# Interface changes in a nanobody designed against TsaE

The target is the tRNA threonylcarbamoyladenosine biosynthesis protein TsaE from an Elusimicrobiota bacterium.

Target sequence: MKYIATSVEETYKIASEIVKKYVKKYNIVFFLLYGNLGSGKTEFVKGVAEGLGFNKKQIKSPTFVYVTEVFNKKYKLFHIDFYRIEKKFVSDIVHDLLENIDLERKKMVFCFEWADKISYKTKLLLANITHAVIAEIKFKMVSSTERKIVVYEK

Starting nanobody, numbered sequentially like the target: QVQLVESGGGLVQAGGSLRLSCAASGYTSNIYSMGWFRQAPGKEREGVAAMHRLISPGLYADSVKGRFTISRDKGKNTVYLQMDSLKPEDTATYYCAAKDAGENGGDWAHWGQGTQVTVSS

This is the structural model for those sequences.
């Protein structure tokens, strides 16, 4: 599925619609986000958060914290940014996050920025989780205002 | 209400080591990250190290990478800061802080009273 976003607000709307569709069908959603700085990855996460009923302002990209966790009555959302994380630690981080899978009926959404640091073996682990879906999302800056967003469901 | 209690501060010579600890108590079920900040006299408070309560590794300020190590007791709301190769520039009041995941979460909402670390030359 291909989208063109001409503003951050369009990115929010696209992300909100995508996450709402996936959480109807799956208990666990993995968004693997690929793209350069400024390509729209964090704005996509803000749109995901809004689609789940969170305030977008709860999603921040602070340089000091690589994991944000928020929850409400229905959903738990993890936002992980691997930008400052060495690749050798990524599999341990993903494994630790999976130990947090909540069996108390909350649906869980994971947003991994800089997902190119996730090994193929680790992606296979995610793919084998029951009632889970992986969406690989590629972001490209087309111009100062335009972003291309391509979604590959696995 | 959340309460954070630091311990382990003190006076140490340059090149020495200290280990700080911070225990969280009270309504801790929403806390997902704990960390350490510091403030030297006349300076702004700055982040030192932080980690998720269940996720390794921690994240560090560039000024302390390779010298400081944050760790935790798994499944408990206690974090430690091992400070090695201490420099006079590390002299500051060190604060424990915590983030929670509630509807107003995302900020460092809980703070300890602080513990003094003094590194003599």
């Amino acid at each position: 599925m291909k989208y063109i976003a001409t503003s951050v607000e369009e990115t929010y709307k696209i992300a909100s619609e995508i996450v709402k569709k996936y959480v109807k069908k799956y208990n666990i959603v993995f968004f693997l986000l690929y793209g350069n700085l400024g390509s729209g990855k964090t704005e996509f996460v803000k749109g995901v958060a809004e689609g789940l009923g969170f305030n977008k302002k709860q999603i921040k990209s602070p340089t000091f914290v690589y994991v944000t966790e928020v929850f409400n009555k229905k959903y738990k959302l993890f936002h992980i940014d691997f930008y400052r994380i060495e690749k050798k630690f990524v599999s341990d981080i993903v494994h630790d996050l999976l130990e947090n899978i909540d069996l108390e009926r909350k649906k869980m959404v994971f947003c991994f920025e800089w997902a190119d640091k996730i090994s193929y073996k680790t992606k296979l682990l995610l793919a084998n989780i029951t009632h889970a879906v992986i969406a690989e999302i590629k972001f490209k800056m087309v111009s100062s205002t335009e972003r291309k967003i391509v979604v590959y469901e696995k | 209400q959340v309460q954070l209690v630091e311990s382990g501060g003190g006076l140490v010579q340059a090149g020495g080591s200290l280990r700080l600890s911070c225990a969280a108590s009270g309504y801790t079920s929403n806390i997902y990250s704990m960390g350490w900040f510091r403030q030297a006299p006349g300076k702004e408070r700055e982040g030192v190290a932080a980690m998720h309560r269940l996720i390794s590794p921690g994240l560090y300020a560039d000024s302390v990478k390779g010298r400081f190590t944050i760790s935790r007791d798994k499944g408990k709301n206690t974090v430690y800061l091992q400070m090695d190769s201490l420099k006079p520039e590390d002299t500051a009041t060190y604060y424990c802080a915590a983030k929670d995941a509630g509807e107003n979460g995302g900020d460092w909402a809980h703070w300890g009273q602080g513990t003094q670390v003094t590194v003599s030359s």

All structures and binding effects described here are computational predictions, not measurements.

## Trial 1: R53->F, L59->R and D107->K

Swapped into the starting design, which is the first baseline, R53->F, L59->R and D107->K are predicted to impair binding. Originally, binder R53 and D107 form salt bridges with target E69 and K60, respectively, and binder L59 rests against target F64, V65 and Y66. The variant cannot be placed reliably, so disrupted charge pairing is only a plausible cause.

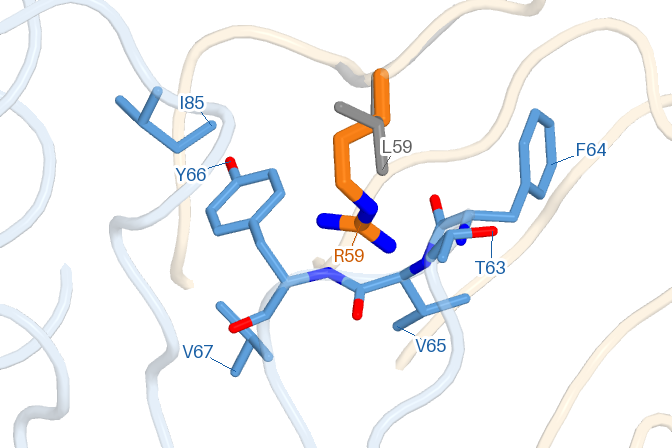
L59->R overlaid on the baseline pose near target F64, V65 and Y66, with the old side chain gray, the new one orange and target residues blue. Dashes in these pictures mark polar contacts in a single prediction; some don't hold up in repeat predictions, and the text doesn't count them.

## Trial 2: N104->R

In terms of predicted binding, N104->R is a step backward from the baseline. Binder N104 only grazes target Q58, and the variant's placement is uncertain, so the contacts offer no explanation.

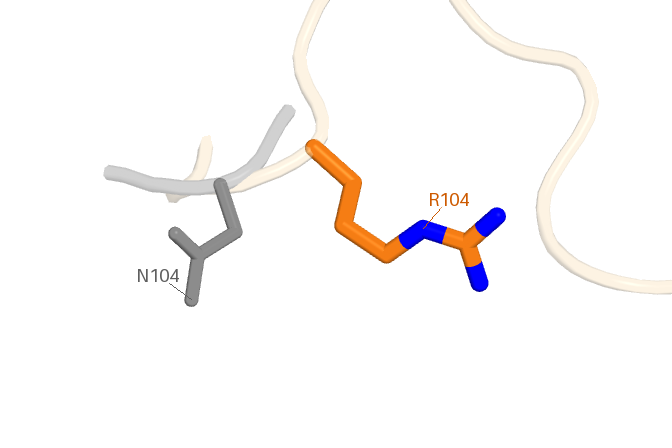
N104->R, with no target residue close enough to draw.

## Trial 3: K99->M

After K99->M, the computed affinity is much higher, and the variant becomes the baseline. The CDR3 lysine scarcely reaches target V65, whereas methionine nestles against both P62 and V65. An uncharged, flexible side chain probably suits this nonpolar patch, outweighing a lost backbone hydrogen bond between binder S56 and target D96.

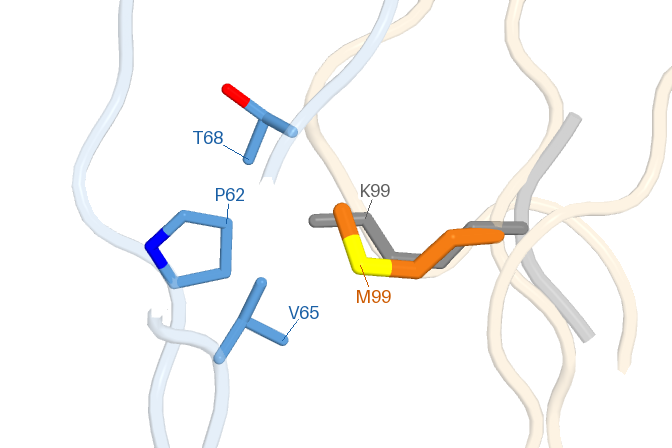
K99->M beside target P62, V65 and T68.

## Trial 4: Y32->I

With Y32->I applied, binding is expected to be roughly maintained, and the baseline stands. Like tyrosine, isoleucine at this CDR1 position contacts target T68 and E69, suggesting that the ring is dispensable. Hydrogen bonds from binder H52 to target E69 and between the backbones of binder A101 and target F71 disappear without evident net cost.

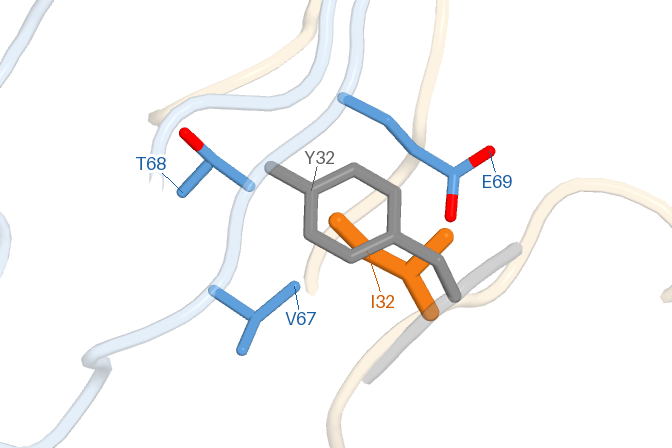
Y32->I beside target V67, T68 and E69.

## Trial 5: N30->D, S33->I and L59->R

Together, N30->D, S33->I and L59->R are predicted to weaken binding and are not kept. In CDR1, D30 retains contact with target F71, and I33 gains contact with target V65 as binder M99 loses it. In CDR2, R59 still meets target Y66 but trades F64 for I85. Disturbed nonpolar packing may be responsible, though no single change is isolated.

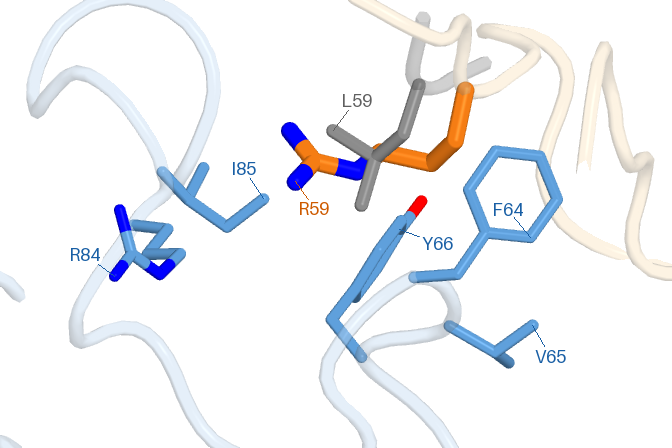
L59->R among target F64, Y66, R84 and I85.

## Trial 6: G105->F

Versus the baseline, G105->F is modelled to bind about equally well and is not adopted. The CDR3 glycine only brushes target Q58. Phenylalanine forms a backbone hydrogen bond with that residue and lies against target I59, T68, E69, V70 and H79, while binder N104 also engages target Q58. Why the added contacts bring no clear gain is unexplained.

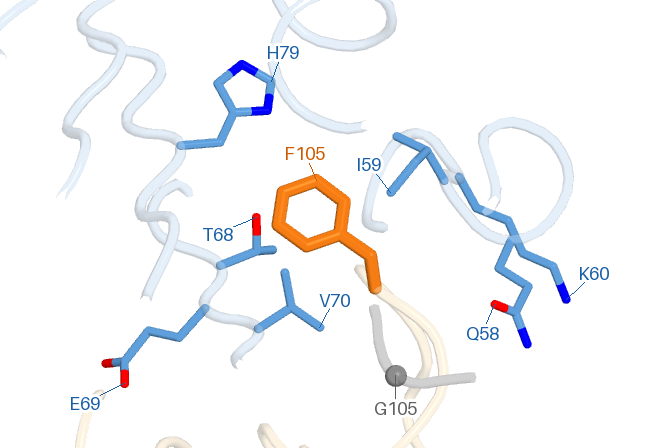
G105->F among target Q58, I59, T68, E69, V70 and H79.

## Trial 7: Y32->R

Introduced into the baseline, Y32->R boosts predicted binding and is carried forward. Tyrosine's packing against target T68 and E69 gives way to a salt bridge with E69, whose backbone also gains a hydrogen bond to binder G102. Arginine sacrifices the same hydrogen bonds as isoleucine did, so these new interactions probably make the difference. They apparently outweigh the nearby positive charge of target K76 and the lost contact between binder N30 and target F71.

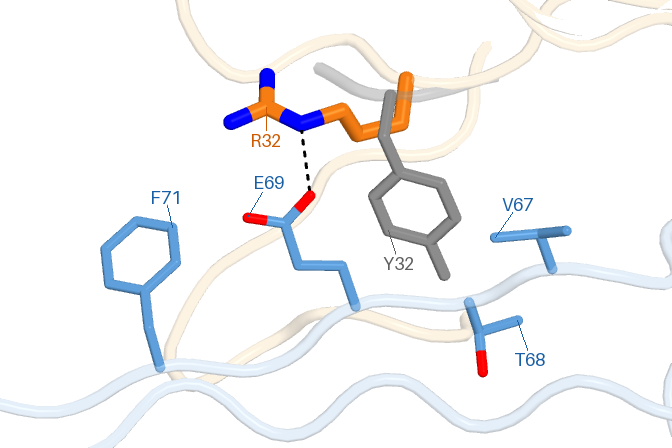
Y32->R beside target T68, E69 and F71.

## Trial 8: L54->F

For predicted binding, L54->F is neither a clear gain nor a clear loss, and leucine stays. Both side chains lean on target N100 from CDR2, and the larger ring finds no additional partner.

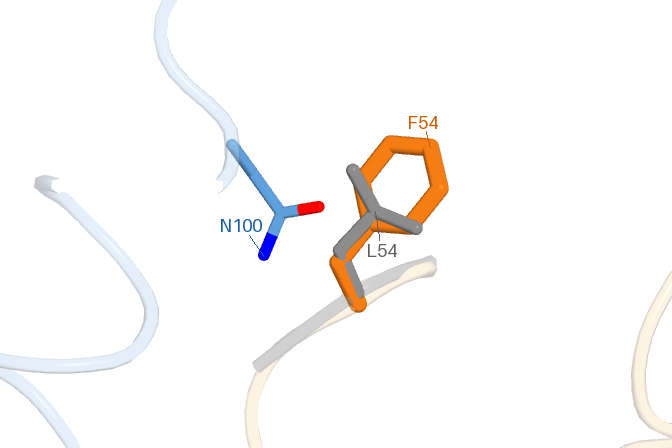
L54->F beside target N100.

## Trial 9: P57->I

After P57->I, the modelled affinity is lower, so proline is retained. Either CDR2 residue contacts target F89 and I93 and makes a backbone hydrogen bond to target Y66. Elsewhere, binder S56, L59 and G102 lose interactions with target Y66, I85 and E69, respectively, although binder H52 and S56 gain hydrogen bonds to target E69 and D96. Proline's rigidity may hold the loop in a more favorable shape.

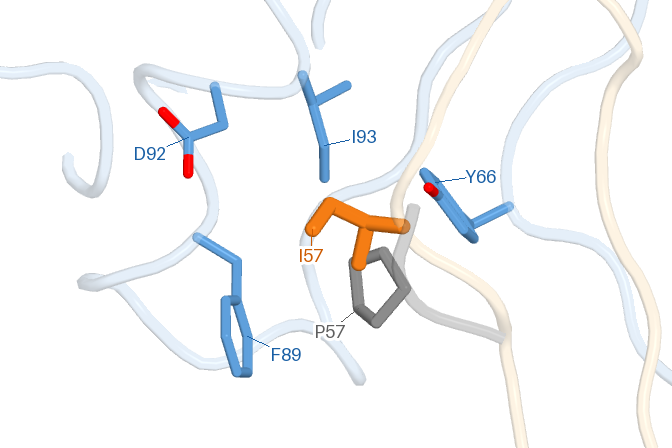
P57->I beside target Y66, F89 and I93.

## Trial 10: A101->V

With A101->V applied, predicted binding is greatly reduced, and the baseline is unchanged. Valine preserves alanine's contacts with target E69 and F71, but neighboring binder G102 loses its backbone hydrogen bond to target E69. The branched side chain may fit poorly in this version of CDR3.

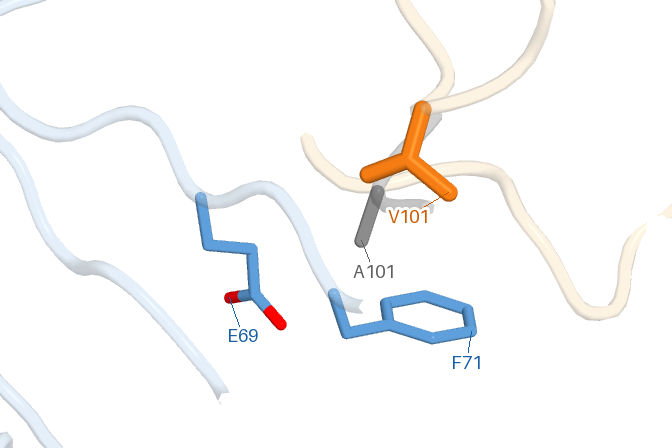
A101->V beside target E69 and F71.

## Trial 11: M99->Q, A101->V and G102->S

Combined, M99->Q, A101->V and G102->S are predicted to weaken binding sharply and are discarded. In the baseline CDR3, M99 contacts target V65, A101 meets target E69 and F71, and G102 bonds to the target's backbone at E69. No dependable pose emerges for the variant. Polar glutamine may suit the nonpolar patch poorly, but valine alone already produces a large loss.

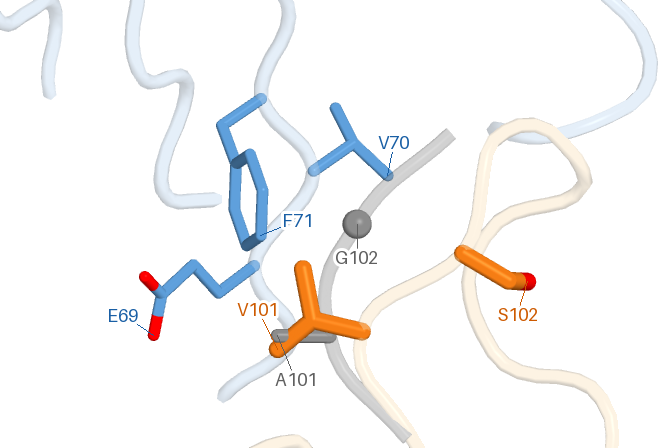
G102->S and A101->V overlaid on the baseline pose near target E69, V70 and F71.

## Trial 12: A101->V, G102->S and G106->P

Versus the baseline, the variant with A101->V, G102->S and G106->P is computed to bind better, and all three changes are carried forward. Binder V101 keeps the contacts with target E69 and F71, while binder S102 gives up the backbone bond to target E69 and only skims Q58. Binder P106 settles against target K60, P62 and T68, where glycine has no stable partner. Target K60 exchanges its salt bridge with binder D107 for a backbone hydrogen bond with binder N104, and binder W108 reaches target P62.

Because valine alone is harmful, one or both accompanying changes appear to compensate. Proline may reshape CDR3, but its effect is not separated from serine's.

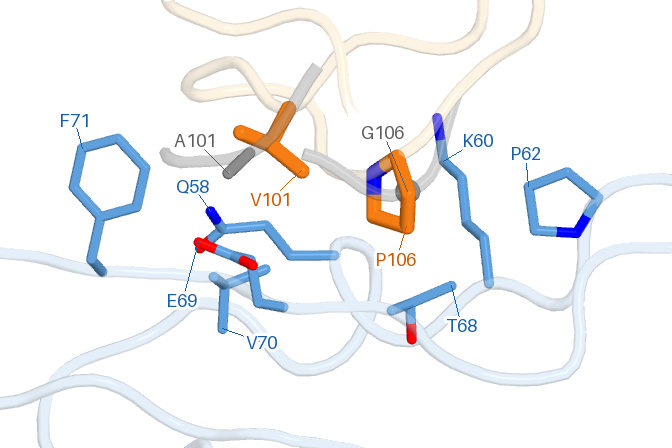
G106->P and A101->V among target K60, P62, T68, E69 and F71.

## Trial 13: N104->R

Placed in the new baseline, N104->R leaves predicted binding essentially unaltered and is not kept. Asparagine's backbone hydrogen bond to target K60 is replaced by glancing contacts with Q58 and K60. The contrast with trial 2 suggests that the effect depends on the surrounding binder sequence.

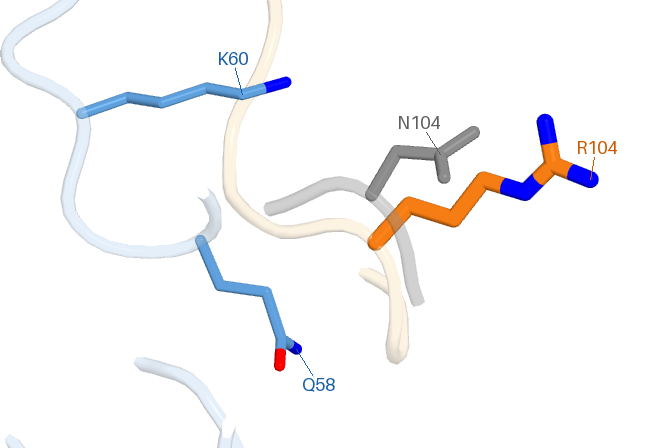
N104->R beside target Q58 and K60.

## Trial 14: R32->P, L54->W and S56->K

In modelled binding, R32->P, L54->W and S56->K are a large step backward, so the baseline remains. Binder P32 touches target E69 without a salt bridge, binder W54 meets target N100, and binder K56 makes its backbone hydrogen bond to target D96 instead of Y66. Despite new hydrogen bonds elsewhere, binder V101, E103 and W108 lose interactions with target E69, Q58 and P62, respectively. The missing salt bridge is one plausible contributor.

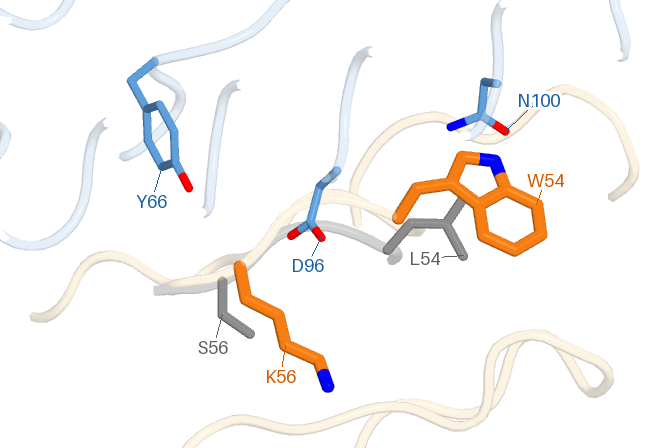
S56->K and L54->W near target Y66, D96 and N100.

## Trial 15: P57->I

After P57->I in the current baseline, the expected affinity is again lower, and proline stays. The position's own contacts persist, but binder I55 and S56 lose their interactions with target Y66, and binder F37 leaves target T63. Gains at binder H52 and L54 apparently fail to compensate, again suggesting that proline positions its neighbors.

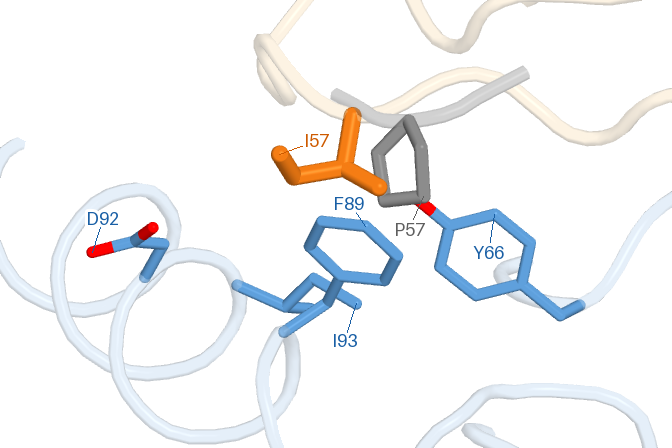
P57->I near target Y66, F89, D92 and I93.

## Trial 16: R32->G, H52->D and G105->A

With R32->G, H52->D and G105->A applied, computed binding is greatly reduced, and none is kept. Binder G32 loses the salt bridge and packing with target E69, binder D52 loses histidine's faint contact with target V67, and binder A105 remains peripheral. Binder D107 regains its salt bridge with target K60, but contacts from binder F37, L59 and N104 vanish. Removing a positive charge and adding a negative one near target E69 is probably unfavorable, although the effects are not separated.

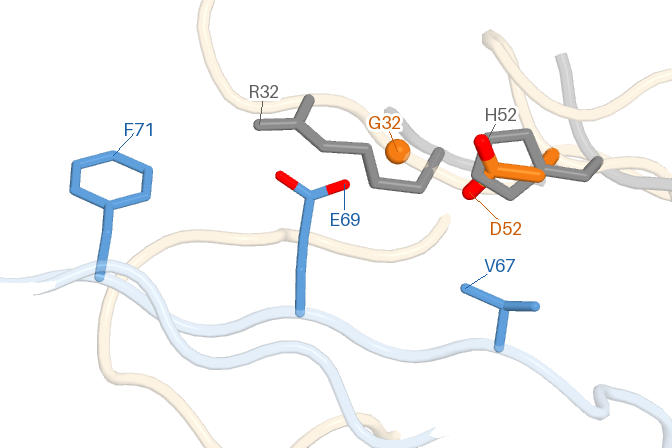
R32->G and H52->D near target V67, E69 and F71.

## Final design: Y32->R, K99->M, A101->V, G102->S and G106->P

The best design comes from trial 12. It has a confidently modelled interface and is predicted to bind far better than the starting nanobody.

Final sequence: QVQLVESGGGLVQAGGSLRLSCAASGYTSNIRSMGWFRQAPGKEREGVAAMHRLISPGLYADSVKGRFTISRDKGKNTVYLQMDSLKPEDTATYYCAAMDVSENGPDWAHWGQGTQVTVSS

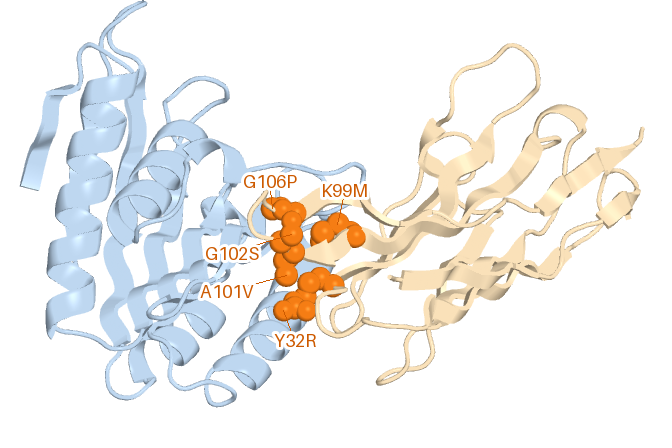
The final complex, with the target pale blue, the binder pale orange and side chains that differ from the start as orange spheres.

The predictions favor a largely nonpolar interface supported by backbone hydrogen bonds. Binder I55, P57 and L59 surround target Y66 and reach nearby hydrophobic residues, including F64, I85, F89, I93 and L97. Binder M99, P106 and W108 cover the region around target P62 and V65.

The clearest preferences in the binder are for a nonpolar side chain such as methionine at 99, a positive arginine at 32 facing target E69, and a rigid proline at 57. Leucine is the safer choice at binder position 59, although arginine is tested there only in combinations. Extra aromatic bulk at binder positions 54 or 105 brings no predicted benefit. The predictions argue against combinations that remove binder R32, and against introducing binder V101 on its own, since it is favored only alongside S102 and P106.